Interviewer: The nanobody covers a surface made mostly of loops, where histidines sit alongside proline, phenylalanine and other nonpolar residues. The target is a bacterial cupin domain-containing protein.

Its sequence is: MSASIFTHLDDNHPGPWNPHPAFTGVSLKATLCGADTNNAFSAHLVRIDPGCVIGMHTHETQCELHEVAEGSGQCVLAGEVLDYAPGVSAVMPVGAAHEVRAGKNGLKILAKFVPPLV

The starting nanobody is: QVQLVESGGGSVQAGGSLRLSCAASGYTSSIVFMGWFRQAPGKEREGVAALLRSLGMSYYADSVKGRFTVSLDNAKNTVYLQMNSLKPEDTALYYCAADTRTGRENQLGVDYDYWGQGTQVTVSA

Predicted complex (target, then binder):
């Protein structure tokens, strides 16, 4: 089992940006999978182009942590609007419906899933 | 190419629960979304719940949020719909569907590629 790894959690992380299968203007880059973290969490870079949206959805088995790295926007969680800006952290509880909207400068988010998504 | 077989329908009193299953077979690696749809007598078919397989993202109609949960067993190629707190208005023929397209804007749209035969759910007052 992997004890630890060192990686870049930004645009410099090796590997491709993949388009989101459901949402236009949203790209994902997996950085850590469950195998890298002793099955504790997985991690992804999320890039949302200006004005684009990750539409309302849930994760039925994972809690998700958002850490805003760049840009601005909003998250809608349980009917509440949360402003996103660099340095903001937000938790999406298991089963909680949420949506993320990028502002005019787009958004980059470091996302972690507990337990791992991949 | 893809076949879908639903099971688990039946009759239950209001407040009760049922779990629907849908086994997928054939070229299942092509499936991007799986969904549950329903059609009540005299009504149009409507989306109930959907799941994006690769990222575990689930989508629900407003009328079932908090009561219904969609889940997937990848090993068995089987999607489930857990229906709790059932109401008489949930009475319908429930269909499983699979879609192979990406970029879908309405995850609950009735234009999925493949459909099952349906399983009846009846909720009595």
């Amino acid at each position: 089992m992997s004890a630890s790894i060192f990686t870049h959690l930004d645009d410099n992380h090796p590997g491709p940006w993949n388009p989101h299968p459901a949402f236009t203007g949203v790209s994902l880059k997996a950085t850590l999978c469950g195998a890298d973290t002793n099955n504790a969490f997985s991690a992804h870079l999320v890039r949302i182009d200006p004005g684009c949206v990750i539409g309302m959805h849930t994760h039925e088995t994972q809690c998700e942590l958002h850490e805003v790295a760049e840009g601005s926007g909003q998250c809608v969680l349980a009917g509440e609007v949360l402003d996103y800006a660099p340095g903001v952290s937000a938790v999406m509880p298991v089963g909680a419906a949420h949506e993320v909207r990028a502002g005019k400068n787009g958004l980059k988010i470091l996302a972690k899933f507990v337990p791992p998504l991949v | 190419q893809v076949q879908l077989v639903e099971s688990g329908g039946g009759s239950v009193q209001a407040g009760g629960s049922l779990r629907l299953s849908c086994a997928a077979s054939g070229y299942t690696s092509s499936i991007v979304f799986m969904g549950w749809f329903r059609q009540a007598p005299g009504k149009e078919r409507e989306g109930v719940a959907a799941l994006l397989r690769s990222l575990g993202m689930s989508y629900y109609a407003d009328s079932v949020k908090g009561r219904f949960t969609v889940s997937l067993d990848n090993a068995k190629n089987t999607v489930y719909l857990q229906m709790n707190s059932l109401k008489p208005e949930d009475t319908a023929l429930y269909y499983c569907a699979a879609d192979t397209r990406t970029g879908r804007e309405n995850q609950l749209g009735v234009d999925y590629d493949y459909w099952g035969q349906g399983t009846q759910v009846t909720v009595s007052a």

How do they meet?

Designer: All the structures and binding outcomes here are computed, not measured. Numbering runs sequentially along each chain, with no antibody scheme. The binder's Phe33 in CDR1, Leu52 in CDR2, and Thr102 and Gly103 in CDR3 gather around target Pro21 and Ala22. More of CDR2, with framework Tyr60 and Thr69, meets the target loop from His57 to Glu60. Each variant is compared with the best design so far, the template.

Interviewer: What does F33Y/G103R do?

Designer: It ranks far worse. In the template, Phe33 rests against target Ala22, and Gly103 makes a backbone hydrogen bond with target Pro21. The variant has no reliable binding pose. Both substitutions add bulk beside the same loop, so crowding is plausible, but either could be responsible.

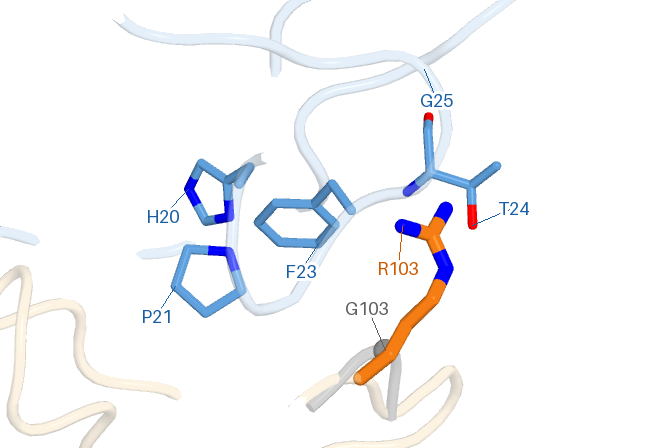
G103R laid onto the template's pose near target Pro21 and Thr24, with old side chains gray, new ones orange and target residues blue in the close-ups. The close-ups each come from a single predicted structure, whose polar contacts are dashed; some don't hold up in repeat predictions, and the text doesn't count them.

Interviewer: And S58A/G103D?

Designer: The calculation strongly disfavors it. Binder Ser58 pairs with target Thr58 through the backbone, which alanine could also do. That casts suspicion on aspartate beside target Pro21, though without a dependable pose this is only an inference.

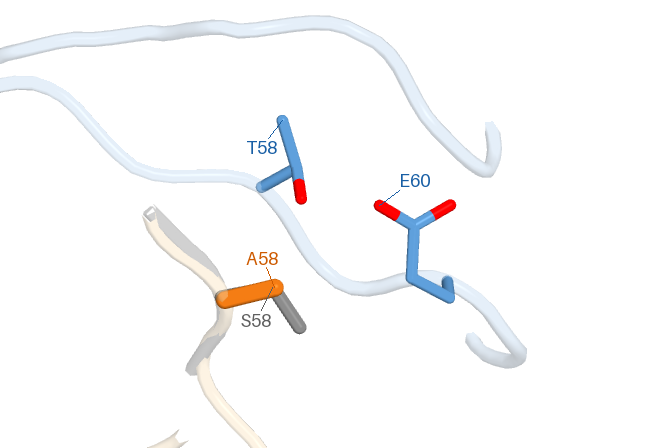
S58A laid onto the template's pose beside target Thr58 and Glu60.

Interviewer: What about V32L/G103P?

Designer: It is predicted to bind more tightly and becomes the template. Val32 only grazes target Pro21, and Leu32 makes no lasting contact. Proline lacks a backbone NH, and Pro103 gives up glycine's hydrogen bond, merely brushing target Pro21, Ala22 and Thr24. Its neighbours take over: binder Thr102 and the Arg104 backbone now bond to the Pro21 backbone, and binder Phe33 also reaches Pro21. Proline may stiffen CDR3 in a useful shape, but its effect cannot be separated from that of Leu32.

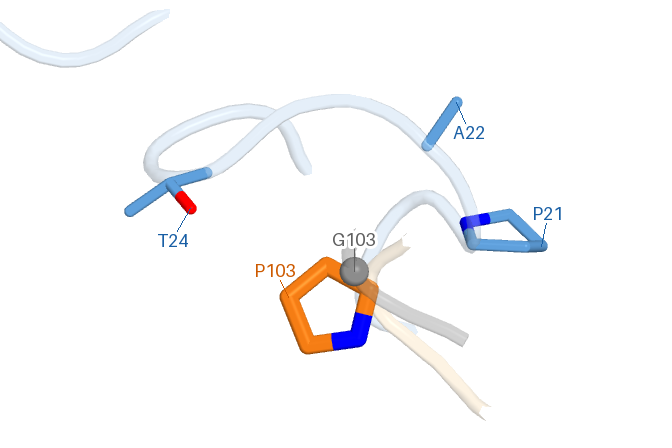
G103P beside target Pro21, Ala22 and Thr24.

Interviewer: How does R104F/E105L fare?

Designer: It is predicted to bind much more weakly. The template has Arg104 bonded to the backbone of target Pro21, and Glu105 hydrogen-bonded to target Thr24. Leucine's side chain cannot form such a bond, and hydrophobic residues may suit this polar spot poorly. The variant cannot be placed with confidence.

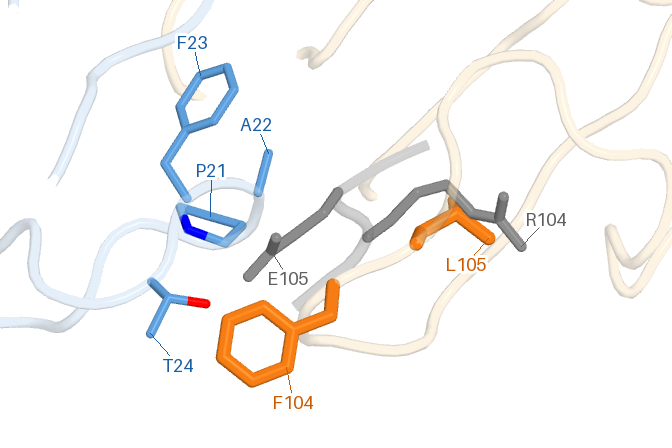
R104F/E105L by the target loop from Pro21 to Thr24.

Interviewer: What happens with L55R/T102D?

Designer: It ranks much worse, with no trustworthy pose. Binder Leu55 lies against target His20 and Leu28, while Thr102 both touches and hydrogen-bonds to target Pro21. Charged groups are costly to take out of water, and these sites may offer too little in return.

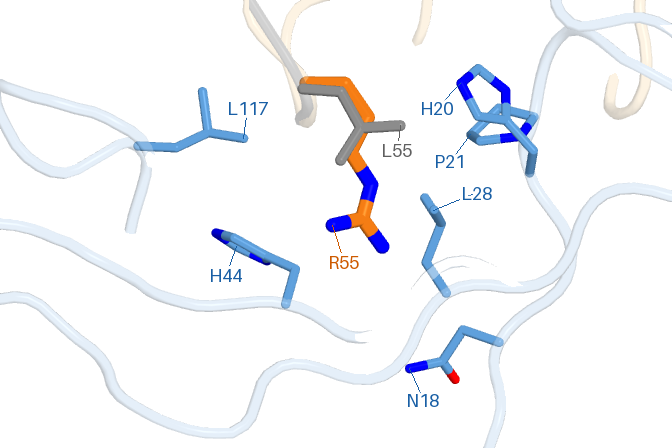
L55R among target His20, Pro21, Leu28 and Leu117.

Interviewer: And F33V/L52N?

Designer: That pair is predicted to be very harmful. Phe33 covers target Pro21 and Ala22, and Leu52 also presses on Pro21. Valine has less reach and asparagine is polar, so the pair probably thins the nonpolar cover over the proline ring. No convincing complex emerges.

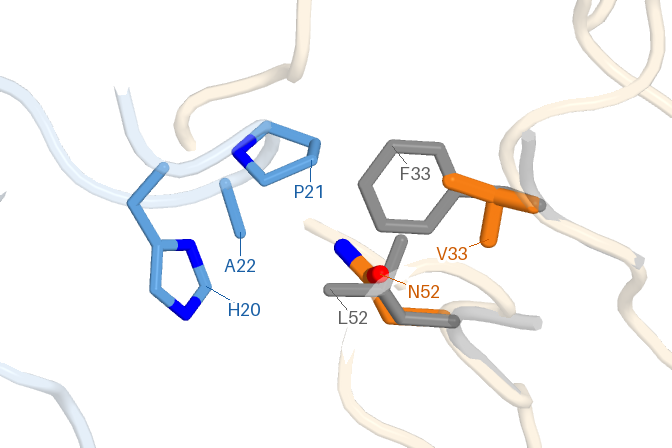
F33V/L52N laid onto the template's pose near target His20, Pro21 and Ala22.

Interviewer: What does G56N do?

Designer: It is favored by the calculation and joins the template. Gly56 offers only a backbone hydrogen bond to target His59. Asn56 keeps it and adds hydrogen bonds to target Thr61 and Gln62. An amide can both donate and accept, which suits this polar stretch, and since the substitution stands alone, the gain belongs to it.

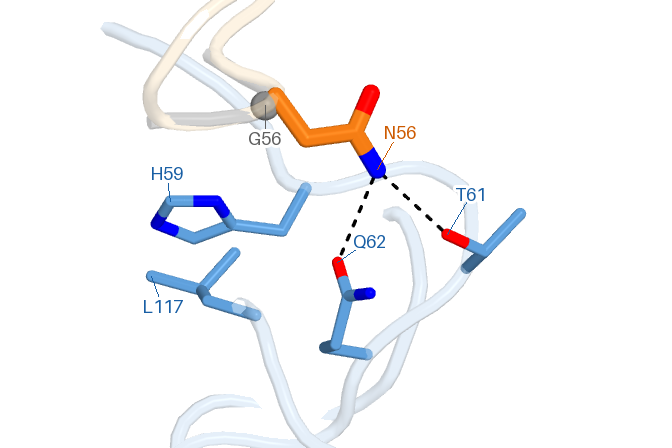
G56N with target His59, Thr61 and Gln62.

Interviewer: How about L55F/P103E?

Designer: It ranks far worse, and its placement is uncertain. Phenylalanine may be too bulky where Leu55 meets target His20 and Leu28. Glutamate also removes the constraint of Pro103 and brings charge near target Pro21. Either could account for the loss.

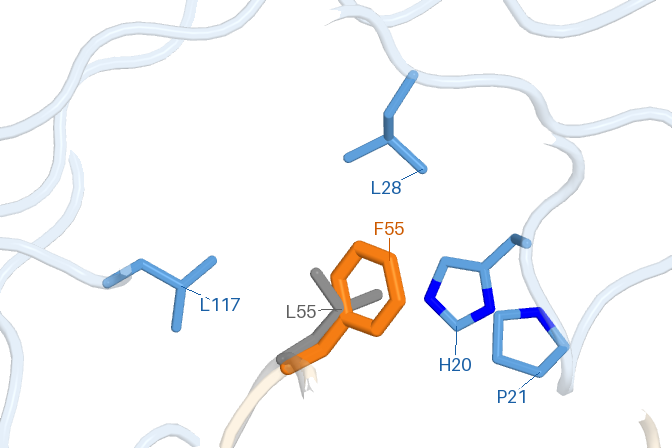
L55F near target His20, Pro21 and Leu28.

Interviewer: And L55Q?

Designer: It is predicted to be harmless, ranking about the same, so the template keeps leucine. Gln55 no longer lies against target His20, but retains the contact with target Leu28 and the backbone bond to target His59. The position apparently accepts a flexible, uncharged polar side chain of similar size.

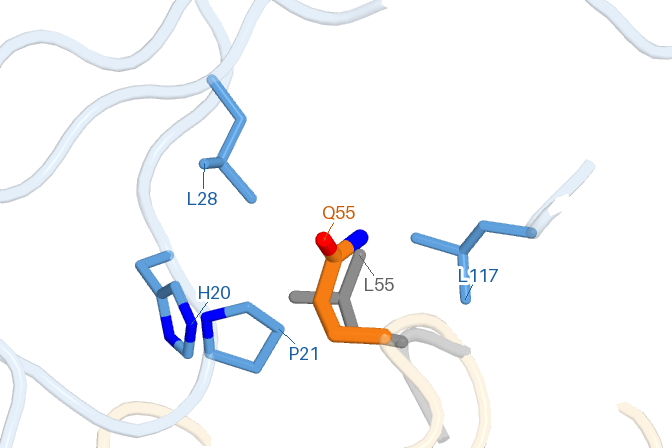
L55Q near target His20, Leu28 and Leu117.

Interviewer: What comes of L52F?

Designer: Predicted binding is much weaker. Leu52 sits against target Pro21, and with phenylalanine there the binder finds no reliable pose. Aromatic rings often stack well on proline, but this lone substitution suggests that the available space calls for leucine's size and shape.

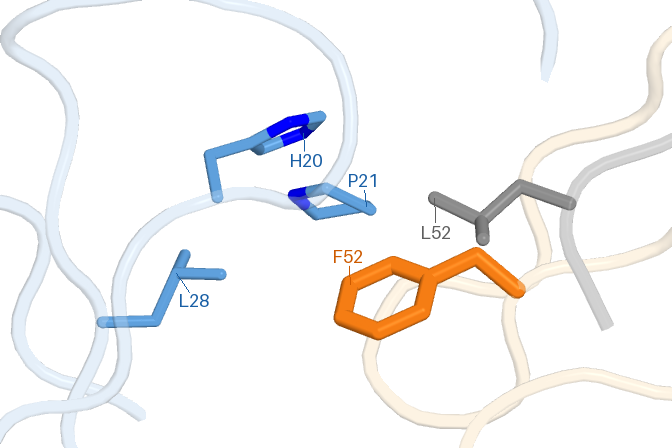
L52F beside target His20, Pro21 and Leu28.

Interviewer: What about S58Y/R104H?

Designer: It ranks worse. Both positions keep their backbone bonds, Tyr58 to target Thr58 and His104 to target Pro21. The tyrosine now leans on target Glu60, while binder Thr69 loses its contact with that residue. This may be a poor trade, or arginine may matter in a way the contacts do not show.

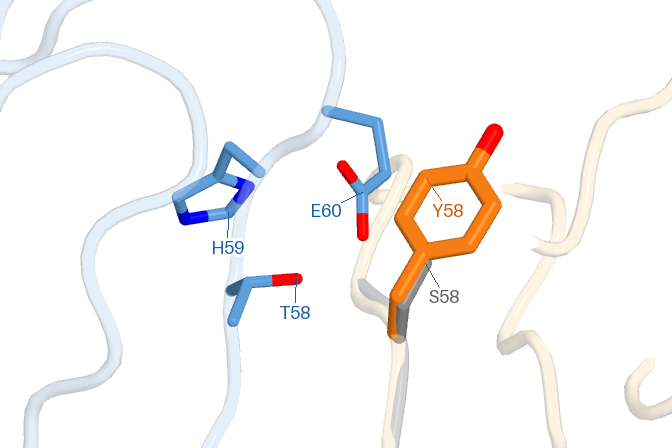
S58Y with target Thr58, His59 and Glu60.

Interviewer: How does R53K/M57E fare?

Designer: It ranks better, and both substitutions enter the template. Neither Arg53 nor Lys53 holds a steady contact with the target. Met57 rests against target His20 and His57, whereas Glu57 hydrogen-bonds to His20 and lies against target His57 and His59. A carboxylate is a natural partner for histidines, so Glu57 is the likelier cause, although no variant isolates it.

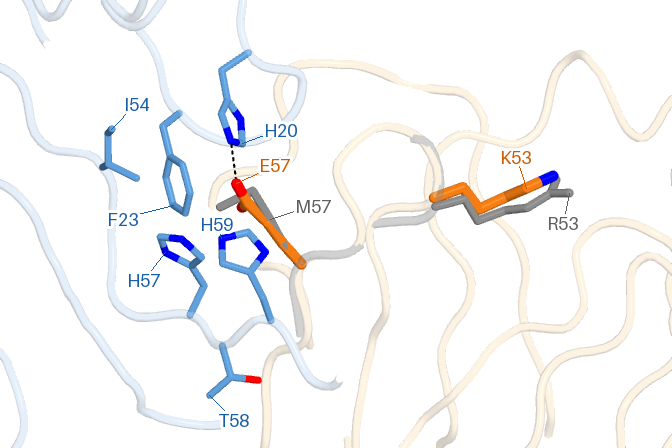
R53K/M57E with target His20, His57 and His59.

Interviewer: And F33L/Y59L?

Designer: The calculation strongly disfavors it and yields no dependable pose. Phe33 covers target Pro21 and Ala22, while Tyr59 meets target Phe23 and His57. Leucine is hydrophobic too, but may not replace the broad face of a ring at one or both sites.

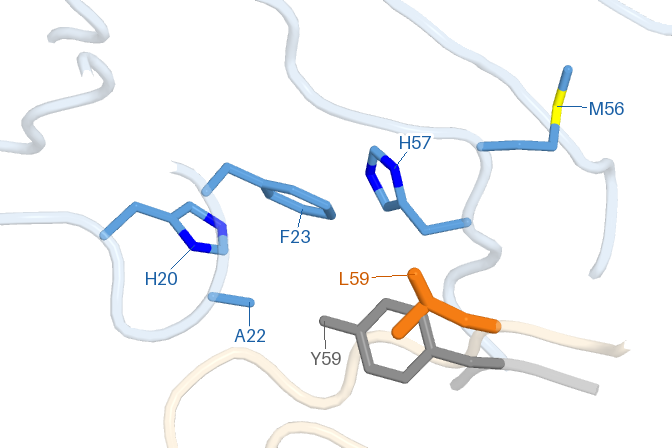
Y59L near target Phe23, Met56 and His57.

Interviewer: What does S58T/Y59F do?

Designer: It is predicted to bind more weakly. Thr58 in the binder keeps serine's backbone pairing, adds hydrogen bonds to the target's Thr58 backbone and Glu60, and rests against that glutamate. Phe59 still meets target Phe23 and His57. The contacts do not explain the decline, and added hydrogen bonds evidently guarantee no gain.

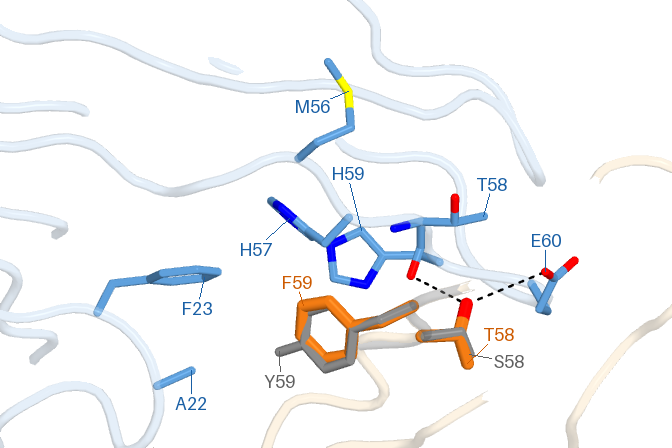
S58T/Y59F with target Phe23, His57, Thr58 and Glu60.

Interviewer: How about L55H/E57L?

Designer: It is predicted to be very harmful, leaving no credible pose. Leucine cannot reproduce the hydrogen bond from Glu57 to target His20, and histidine puts a rigid polar ring where Leu55 meets target Leu28. Earlier templates manage with nonpolar Met57, so the lost bond may be only part of the reason.

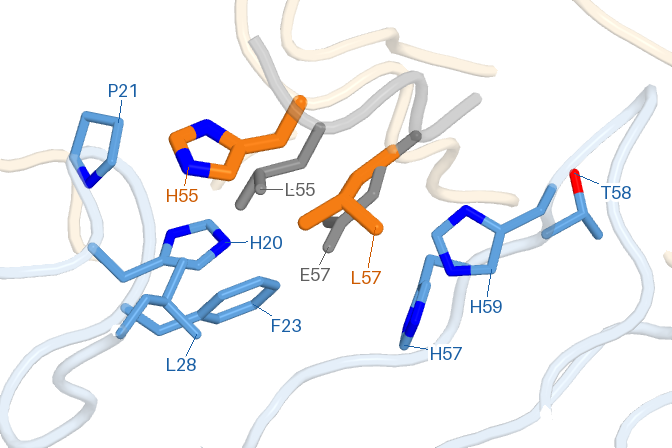
L55H/E57L among target His20, Leu28, His57 and His59.

Interviewer: What happens with L52R/E57G?

Designer: It ranks far worse and cannot be positioned reliably. Arginine brings length and charge to where Leu52 touches target Pro21, while glycine removes the side chain that sits among target His20, His57 and His59. Both changes plausibly contribute.

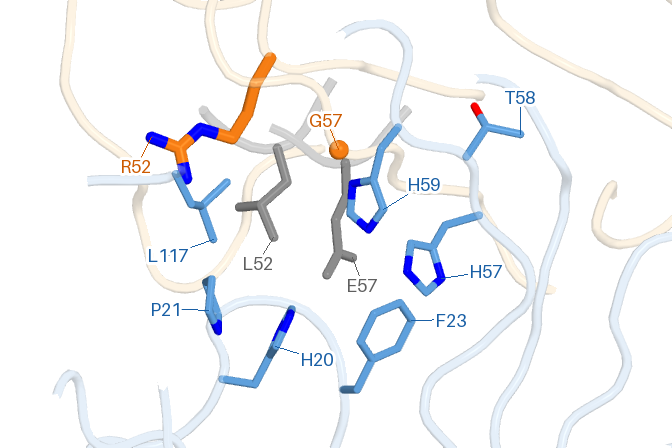
L52R/E57G near target His20, Pro21, His57 and His59.

Interviewer: And T102V/P103L?

Designer: It is strongly disfavored by the calculation. Valine resembles threonine in shape but lacks the hydroxyl, and Val102 loses the hydrogen bond to target Pro21, scarcely reaching that residue. Leu103 makes fuller contact with target Pro21 and Ala22 than Pro103 does. That apparently cannot offset the missing bond, a looser loop, or both.

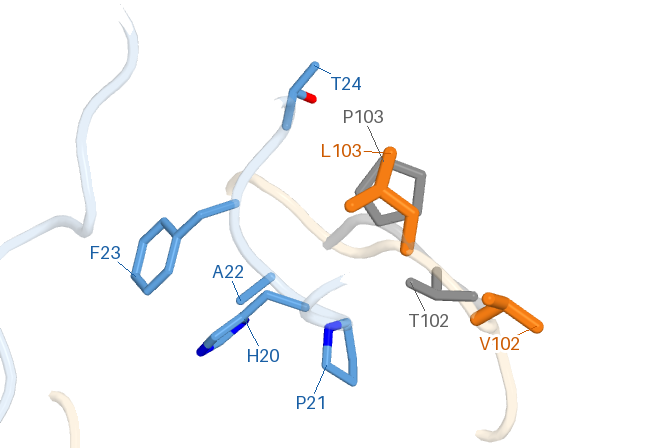
T102V/P103L by the target loop from His20 to Thr24.

Interviewer: Which design comes out best overall?

Designer: The one carrying V32L/R53K/G56N/M57E/G103P. It ranks far better than the starting nanobody, and its interface is predicted with confidence.

Its sequence is: QVQLVESGGGSVQAGGSLRLSCAASGYTSSILFMGWFRQAPGKEREGVAALLKSLNESYYADSVKGRFTVSLDNAKNTVYLQMNSLKPEDTALYYCAADTRTPRENQLGVDYDYWGQGTQVTVSA

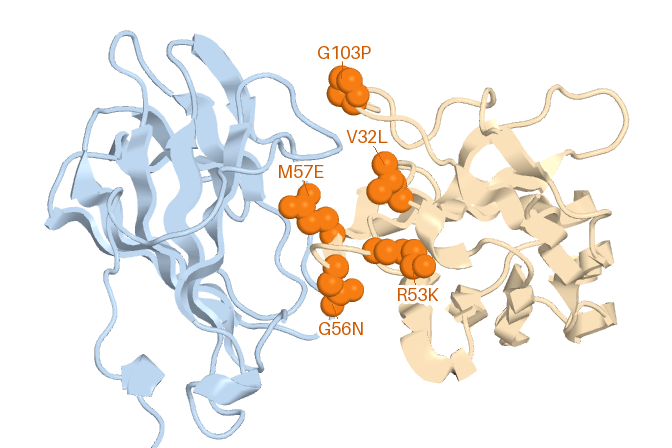
The whole final complex, with the target pale blue, the binder pale orange and side chains that differ from the start as orange spheres.

Interviewer: So what does this target want from a binder?

Designer: Around target Pro21 and Ala22, the predictions favor a close nonpolar fit from binder Phe33 and Leu52. In CDR3 they favor keeping the Thr102 hydroxyl and Pro103, with the Arg104 backbone bonded to target Pro21, Glu105 bonded to target Thr24, and Gln107 against target Ala22 and Phe23.

Along the other loop they favor polar partners: the amide of Asn56 for target Thr61 and Gln62, and probably the carboxylate of Glu57 among the histidines. A small Ser58 supplies the backbone pairing, aromatic Tyr59 covers target Phe23 and His57, and Tyr60 and Thr69 hold target Glu60. Binder position 55 accepts leucine or glutamine.

The predictions argue against phenylalanine at binder position 52. With less certainty, because the substitutions come in pairs, they also discourage new charges at 52, 55, 102 or 103, rings at 55, larger residues at 58, hydrophobic replacements at 104 and 105, and removing the rings at 33 and 59.